# Nanobody variants against a DUF3562 domain-containing protein from Syntrophus

Target sequence: MEPLKLGEETERKKHQQSIEDLCRLLEMPMEKISAAYAQELEMMRHTAKIKEFLPILVSRKVKSFLRRP

Starting nanobody (VHH), numbered sequentially along the chain: QVQLQQSGGGLVQAGGSLRLSCAASGRTLSGYVVGWFRQAPGKEREFVGGIIWDDGATTYADSVRGRFTISRDDAKATVYLQMNSLKPEDTAVYYCATILYRLLLSRSPDDFIWGQGTQVTVSS

Here is the predicted structure of the unmutated complex.
């Protein structure tokens, strides 16, 4: 299942691995993780100068957001 | 200021392995991101992978995913790049570079603190 459009297929594959890792770490459904991830990615991708770091930046933000009470 | 000293590298046959080291001096790496980059002759520098020091989270370029692993040693303030299944196209000068995590989103590679580089040559 392709949870969200994240741009070109190559970019999407990079983010898909991060999304899967987050699902394992947070023990949350893929759909919830994918939605949060896509939201944070959209907020960051126009600012990021080194786009190869986006998966790690977005992942850390999603972790922080979803773990807060 | 943090300073980075690189070691490792050298000549290896295709299919072989090498481990590069990037040791920080003067400061801890708490709060930093460390990236690995490489530049082959006549080509632009490219991202290889990176690690957030504080939580160990890593990311990799597609060309090295599954073959290269980044790890850290807190006691030595050192980041490693373990390179397995090396190919001739991995031949390059490899650089580690670091920046505070909070600056990473908006800064360019020119704002990083760079190690001196180390040559990796993979023969066919």
């Amino acid at each position: 299942m392709e949870p969200l459009k994240l741009g070109e297929e190559t970019e999407r594959k990079k983010h898909q691995q991060s999304i899967e890792d987050l699902c394992r770490l947070l023990e949350m459904p893929m759909e919830k993780i994918s939605a949060a991830y896509a939201q944070e990615l959209e907020m960051m991708r126009h600012t990021a100068k080194i786009k190869e770091f986006l998966p790690i930046l977005v992942s850390r933000k999603v972790k922080s957001f979803l773990r807060r009470p | 200021q943090v300073q980075l000293q690189q070691s490792g590298g050298g000549l290896v046959q295709a299919g072989g392995s090498l481990r590069l080291s990037c040791a920080a001096s003067g400061r801890t790496l708490s709060g930093y991101v460390v990236g690995w980059f490489r530049q082959a002759p006549g080509k632009e520098r490219e991202f290889v992978g990176g690690i957030i020091w504080d939580d160990g989270a890593t990311t990799y370029a597609d060309s090295v995913r599954g073959r290269f692993t980044i790890s850290r040693d807190d006691a030595k303030a050192t980041v490693y790049l373990q390179m397995n299944s090396l190919k001739p196209e991995d031949t390059a000068v490899y650089y580690c570079a670091t920046i505070l995590y909070r600056l990473l989103l908006s800064r360019s590679p020119d704002d990083f603190i760079w190690g001196q580089g180390t040559q990796v040559t993979v023969s066919s």

Every verdict on binding comes from predicted structures, so structures and outcomes alike are computed, not measured.

## 1. V33Y

For the V33Y variant, predicted binding deteriorates sharply. In the starting design, V33 of CDR1 rests against the target's F53. With tyrosine there, the complex cannot be modelled reliably, so the new contacts are unknown. A likely reason is that valine fits beside the target's ring where a second ring has no room. The starting design remains the current lead.

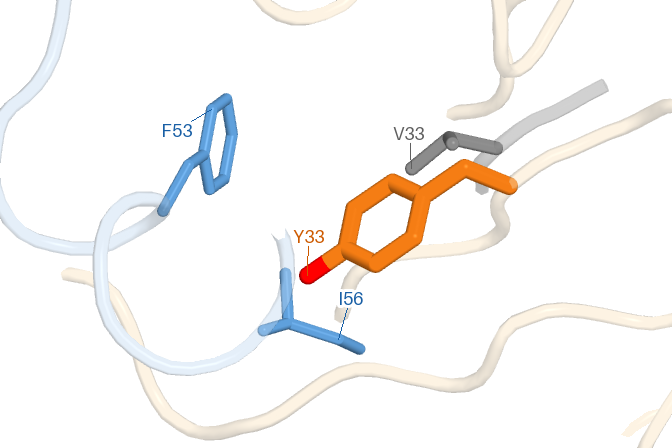
V33Y beside target F53 and I56, with the old side chain gray, the new one orange and the target's residues blue. Only one of the repeated predictions is pictured each time, with dashes for its possible hydrogen bonds; the description keeps to bonds found in a majority of the models.

## 2. S106G

In this binder, S106G boosts predicted binding, and the variant becomes the current lead. S106 in CDR3 only grazes target T47 and K49, whereas glycine forms a backbone-to-backbone hydrogen bond with T47. Its flexibility may let the loop settle more comfortably.

The gain comes despite some apparent costs. Binder L105 loses its backbone hydrogen bond to target K49, binder D62 loses contact with target K14, and binder R65 brings a like charge near that lysine.

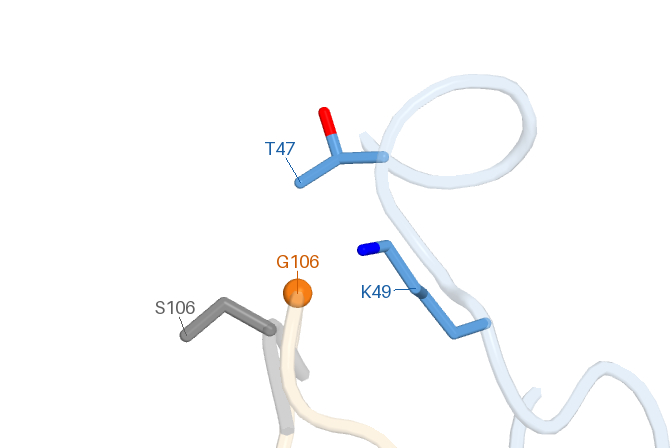
S106G with target T47 and K49.

## 3. Y101E

When Y101E is introduced into the current lead, predicted binding is weakened. The CDR3 tyrosine lies against target L57 and R60. Glutamate forms a salt bridge with R60 but gives up the contact with L57, while binder Y60 gains a backbone hydrogen bond to target K14. In this setting, the charge pair apparently does not repay the lost hydrophobic cover. The variant is set aside.

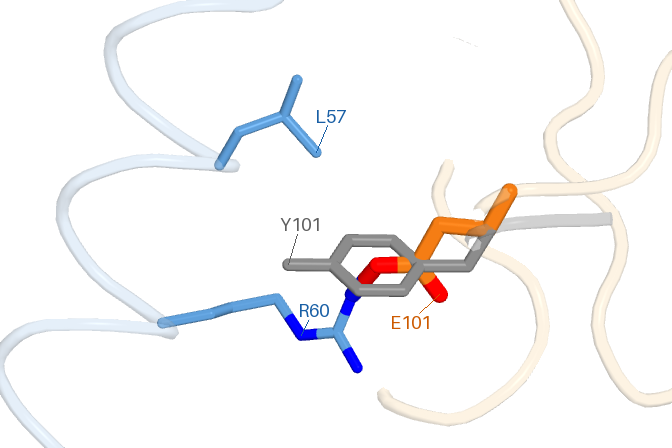
Y101E with target L57 and R60.

## 4. G35W/I52M

Carrying G35W/I52M, the binder is predicted to bind the target far less readily. In the current lead, G35 of CDR1 just brushes target F53, and I52 of CDR2 sits against target I56 and R60. The variant has no dependable pose and is not kept. Crowding by a tryptophan where there was no side chain is plausible, but its effect cannot be separated from the methionine's.

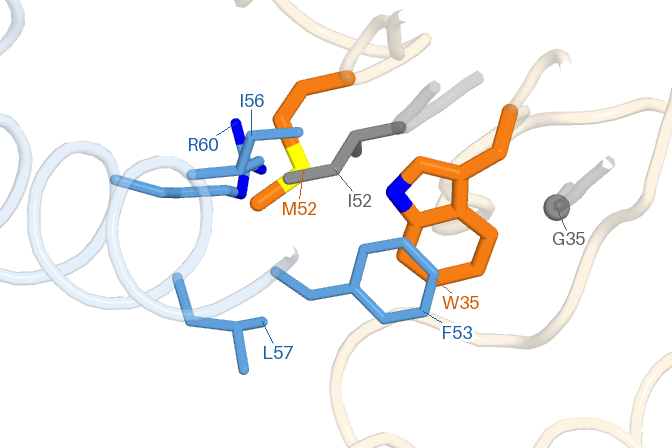
G35W/I52M near target F53, I56, L57 and R60.

## 5. L104S/F112R

The L104S/F112R variant is dropped, with much poorer predicted binding. Both CDR3 positions make hydrophobic contacts in the current lead, L104 with target F53 and L57, and F112 with target I50. No trustworthy pose emerges after the substitutions. A small polar serine and a charged arginine both seem ill suited to this nonpolar surface, and either could be responsible.

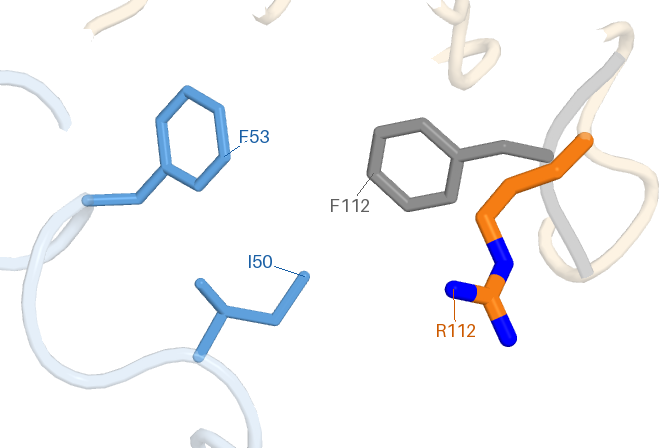
F112R near target I50 and F53, with the variant laid onto the earlier design's pose.

## 6. G50L

With G50L, the binder is expected to bind much less tightly, and the current lead stands. G50 in CDR2 makes only glancing contact with target F53 and I56. Leucine might seem a good partner for those residues, yet the prediction finds no convincing placement for the binder. The space above the glycine may be needed to accommodate the target.

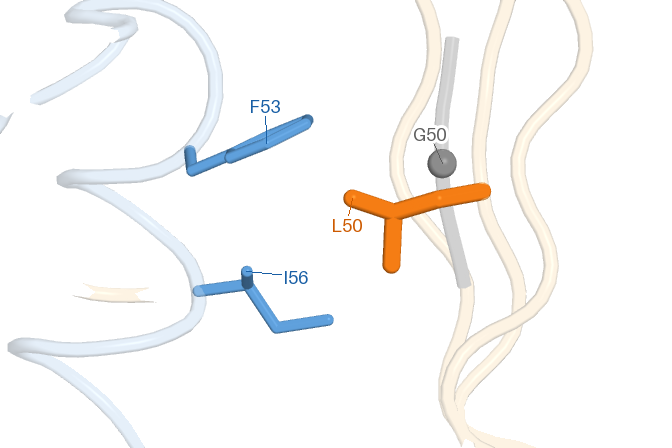
G50L with target F53 and I56.

## 7. I52A/T59L

For the I52A/T59L variant, binding probably deteriorates a great deal. In the current lead's CDR2, I52 contacts target I56 and R60, while T59 lies against target F53 and I56 and hydrogen-bonds to the backbone of target E52. Alanine offers less hydrophobic surface, and leucine has no hydroxyl for hydrogen bonding. Either may matter, but without a reliable pose the contacts cannot say. Neither substitution is kept.

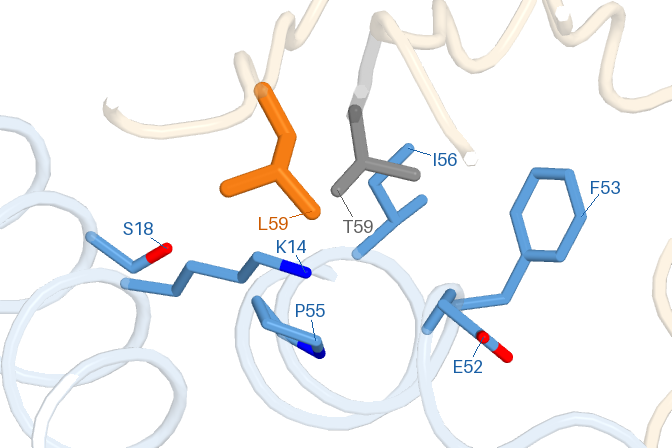
T59L with target E52, F53, P55 and I56.

## 8. I52F/Y101E

In this binder, I52F/Y101E boosts predicted binding, and both substitutions join S106G in the current lead. Where isoleucine reaches only target I56 and R60, phenylalanine also reaches F53 and L57. Binder E101 again trades the tyrosine's contacts for a salt bridge with target R60. In the framework, F37 and F47 gain contact with target I50. Binder T59 now rests against target E52, and binder D55 loses its salt bridge to target K63.

Y101E alone is unfavorable on the same background in variant 3, so I52F makes the difference. Its ring plausibly restores the cover over target L57 that the tyrosine provided. Whether glutamate is better than tyrosine beside that ring is untested.

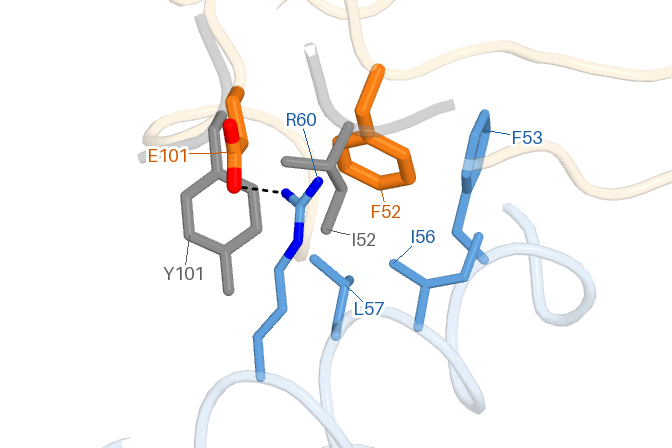
I52F/Y101E with target F53, I56, L57 and R60.

## 9. F52G/L104Y

When F52G/L104Y is introduced into the current lead, predicted binding is greatly weakened. Glycine keeps only faint contact with target I56 and R60. The tyrosine in CDR3 retains leucine's contacts with target F53 and L57, adds A48 and I50, and hydrogen-bonds to the I50 backbone.

The pose shifts, however. Binder D54 and D55 gain salt bridges to target R60 and K63, but binder F37 and F47 leave target I50, and binder A57 leaves target I56. The new contacts apparently cannot replace the ring and the original fit, though the tyrosine's own effect is unresolved. The variant is discarded.

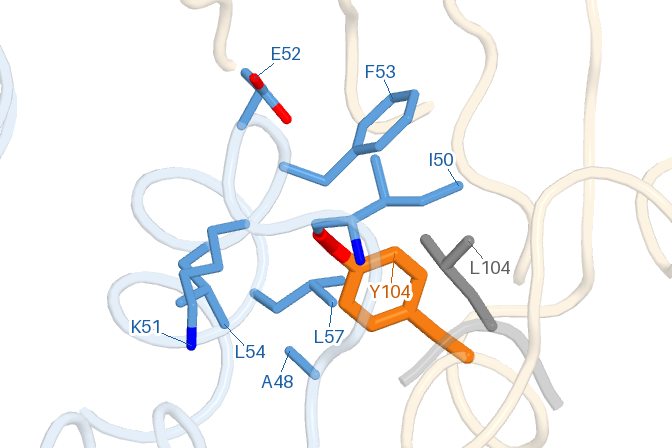
L104Y with target A48, I50, F53 and L57 and their neighbors.

## 10. A57P/G106A

Carrying A57P/G106A, the binder is predicted to bind less readily, so the current lead is unchanged. Proline in CDR2 loosens the contact that alanine makes with target I56. At binder position 106, glycine and alanine both merely skim target T47 and K49; the hydrogen bond seen in variant 2 is already absent from the current lead.

Binder F52 loses target F53, and binder F37 and F47 lose target I50, despite new contacts such as a salt bridge from binder D55 to target K63. Both substitutions restrict the backbone, so either could disturb the fit.

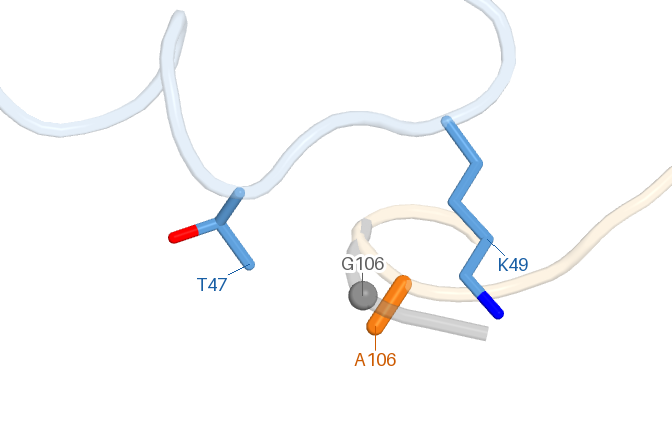
G106A with target T47 and K49.

## 11. F52I/G106S

The F52I/G106S variant is dropped, as predicted binding is far worse. These reversions leave only Y101E on the starting sequence. Isoleucine holds target I56 and R60 but no longer reaches F53 or L57, and serine only brushes target K49. Binder F37 and F47 lose target I50, and binder T59 loses its hydrogen bond to target E52. This agrees with the gains in variants 2 and 8, without showing how the loss divides between the reversions.

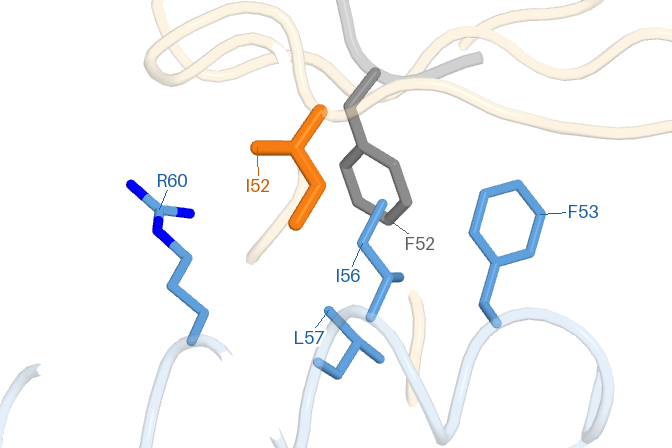
F52I with target F53, I56, L57 and R60.

## 12. G50W

With G50W, the binder is expected to bind far less tightly and does not replace the current lead. The tryptophan makes real contact with target F53, which glycine hardly meets. In exchange, binder V33 loses F53, and binder F37 and F47 lose target I50. The large ring seems to act as a wedge, making a contact of its own while holding its neighbors off the target.

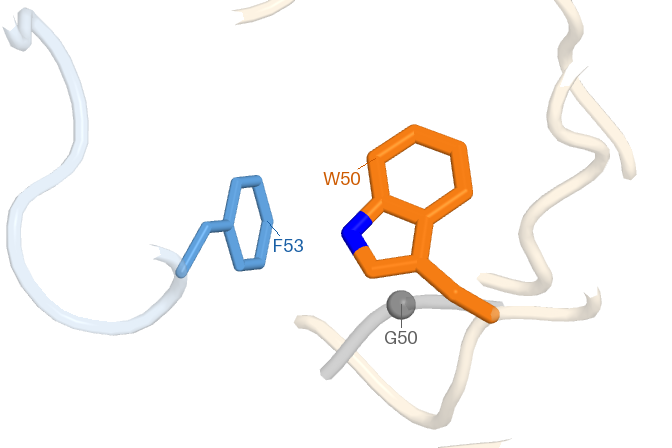
G50W with target F53.

## 13. F52W/T59H

For the F52W/T59H variant, predicted binding deteriorates severely, and neither substitution is retained. In the current lead, binder F52 spans target F53, I56, L57 and R60. Binder T59 touches target E52 and F53 and hydrogen-bonds to the E52 backbone. Both replacements are larger, and no credible pose results. CDR2 may have little spare room here, but the pair does not show which substitution is poorly tolerated.

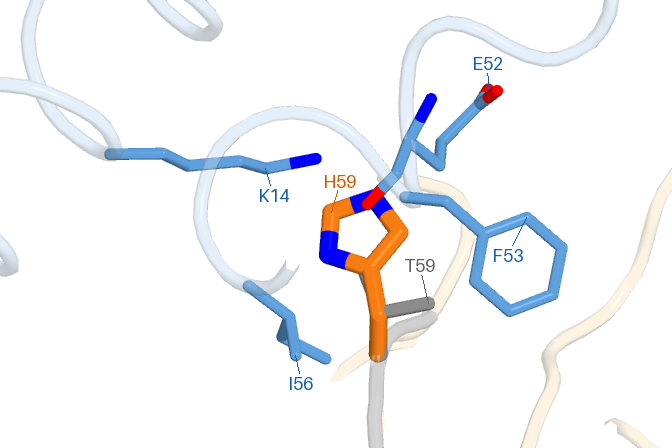
T59H near target K14, E52, F53 and I56, with the variant laid onto the earlier design's pose.

## 14. L104T/S108K

In this binder, L104T/S108K greatly reduces predicted binding and is not carried forward. Threonine keeps leucine's contact with target F53 but falls short of L57. Further along CDR3, serine only grazes target K49, whereas the new lysine lies against it, bringing positive side chains together. Lost hydrophobic reach and charge repulsion are both reasonable explanations, and neither is tested alone.

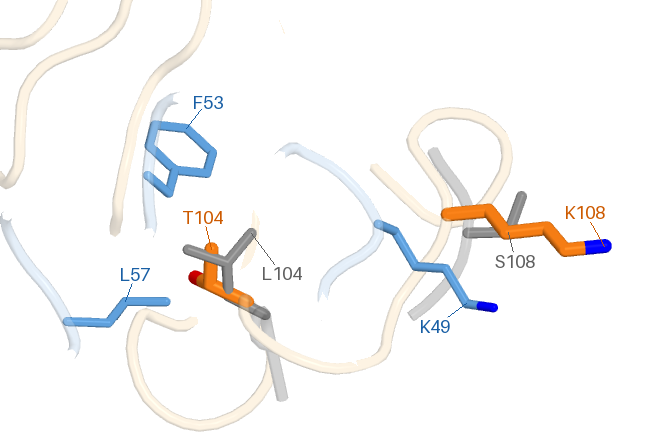
L104T/S108K with target K49, F53 and L57.

## 15. F52V

When F52V is introduced into the current lead, predicted binding is much weakened, so phenylalanine stays. Valine contacts target I56 and R60 but misses F53 and L57. Binder F37 and F47 also lose target I50, and binder T59 loses its close fit against target E52. A regained salt bridge from binder D55 to target K63 and closer contact between binder E101 and target R60 do not compensate.

This single substitution isolates position 52. Hydrophobicity alone seems insufficient, and the phenyl ring's reach across the target helix is the likely advantage.

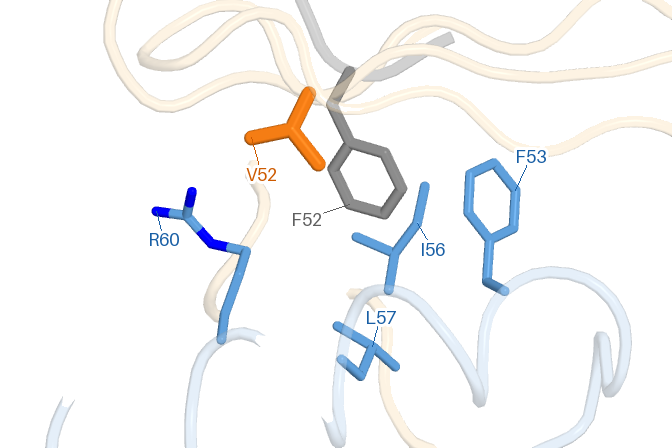
F52V with target F53, I56, L57 and R60.

## 16. P109L

Carrying P109L, the binder is predicted to bind much less readily, and the variant is rejected. Proline and leucine both rest against target I50. Elsewhere, binder D62 gains a hydrogen bond to target T10, and binder T59 fits less closely against target E52. These modest changes do not explain so large a loss. Proline may help hold CDR3 in shape.

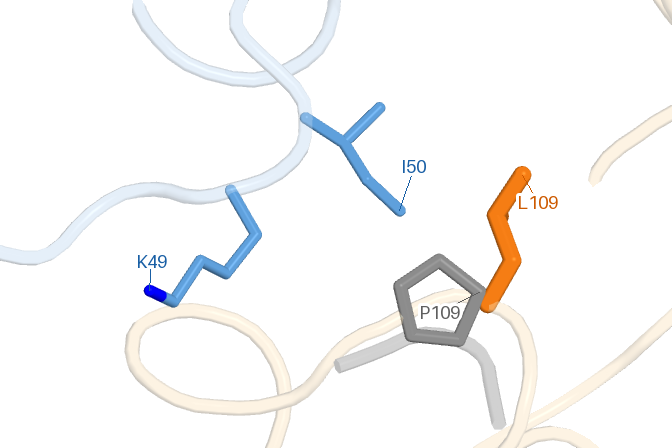
P109L with target K49 and I50.

## 17. D55Y/E101D

The D55Y/E101D variant is dropped for poorer predicted binding. In the current lead, D55 of CDR2 and E101 of CDR3 both form salt bridges with target R60. Tyrosine replaces its bridge with simple contact, while the shorter aspartate keeps the other. Binder F52 loses touch with R60, and binder Y60 loses its backbone hydrogen bond to target K14. The arginine may be best held by both acids, although the shortening at position 101 could also contribute.

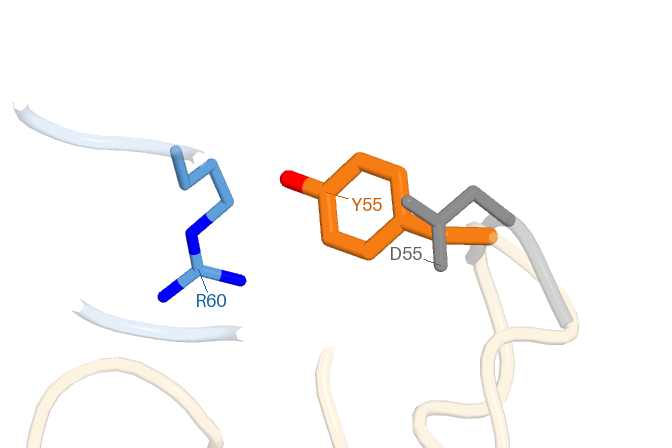
D55Y with target R60.

## 18. G50L

With G50L, now tried on a lead that includes I52F/Y101E, the binder is again expected to bind far less tightly. This time a pose is available, and it echoes G50W. Leucine presses against target F53 where glycine scarcely touches, while binder V33 loses F53 and binder F37 and F47 lose target I50. An aliphatic and an aromatic side chain cost the same contacts, which points to bulk as the problem. Glycine stays.

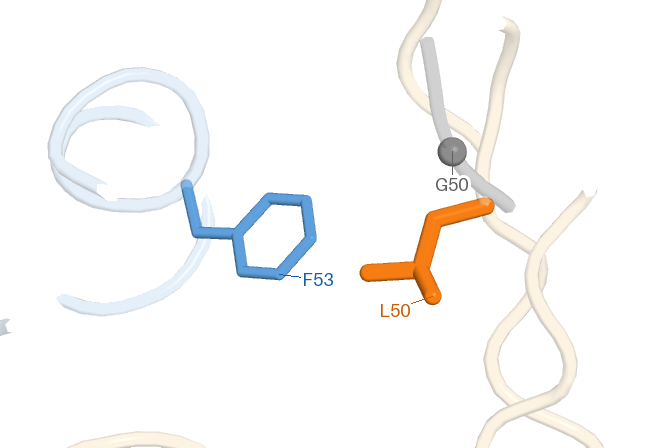
G50L with target F53.

## 19. T58Y/S108Q

For the T58Y/S108Q variant, binding probably deteriorates, and the current lead is retained. Position 58 in CDR2 only skims target I56 with either side chain, and the same holds for position 108 in CDR3 and target K49. The larger residues add no useful contact, and the contacts do not explain the decline.

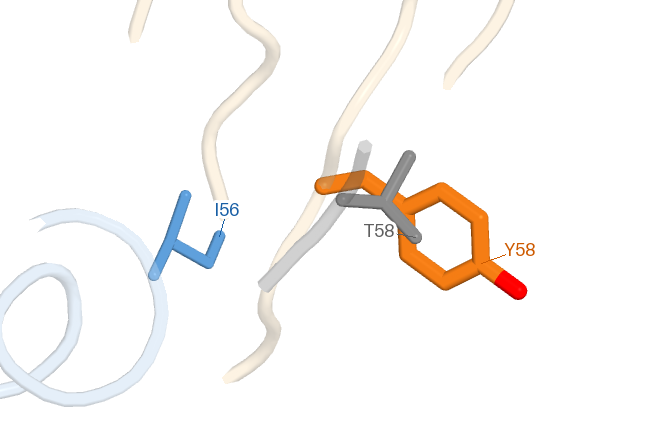
T58Y with target I56.

## The best design and what the target wants

The best design is variant 8, which carries I52F/Y101E/S106G. It is predicted to bind far better than the starting nanobody, and its modelled interface is moderately confident.

Final sequence: QVQLQQSGGGLVQAGGSLRLSCAASGRTLSGYVVGWFRQAPGKEREFVGGIFWDDGATTYADSVRGRFTISRDDAKATVYLQMNSLKPEDTAVYYCATILERLLLGRSPDDFIWGQGTQVTVSS

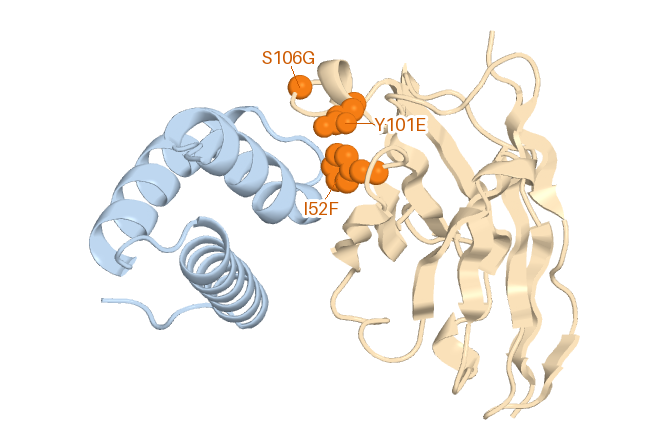
The whole final complex, with the target pale blue, the binder pale orange and the side chains that differ from the start as orange spheres.

The predictions favor close hydrophobic cover of target I50 in a loop and of F53, I56 and L57 on the adjoining helix. Phenylalanine at binder position 52 is the best-supported choice, since it spans those helix residues and reaches target R60. Binder V33, A57 and L104 fill in around it. Binder F37, F47, P109 and F112 gather around target I50, and binder L105 covers target M44, T47 and A48. Losing the framework contacts with I50 repeatedly accompanies poorer predicted binding.

The predictions also favor small residues at several binder positions: glycine at 50 and valine at 33, both beside target F53, and glycine at 106 in CDR3. Proline is preferred to leucine at 109.

Polar contacts appear to play a supporting role. Binder D55 and E101 pair with target R60, binder T59 hydrogen-bonds to the backbone of target E52, and binder Y60 and D62 engage target K14. The acid at 101 is part of an improvement only alongside F52, and extra salt bridges do not rescue variants that lose that ring.

The clearest things to avoid, according to the predictions, are bulk at binder positions 33 and 50, a smaller side chain at 52, and leucine in place of P109. Polar replacements at 104 and 112, tryptophan at 35 or 52, and larger residues at 59 and 108 also look unfavorable, but that evidence comes only from paired substitutions.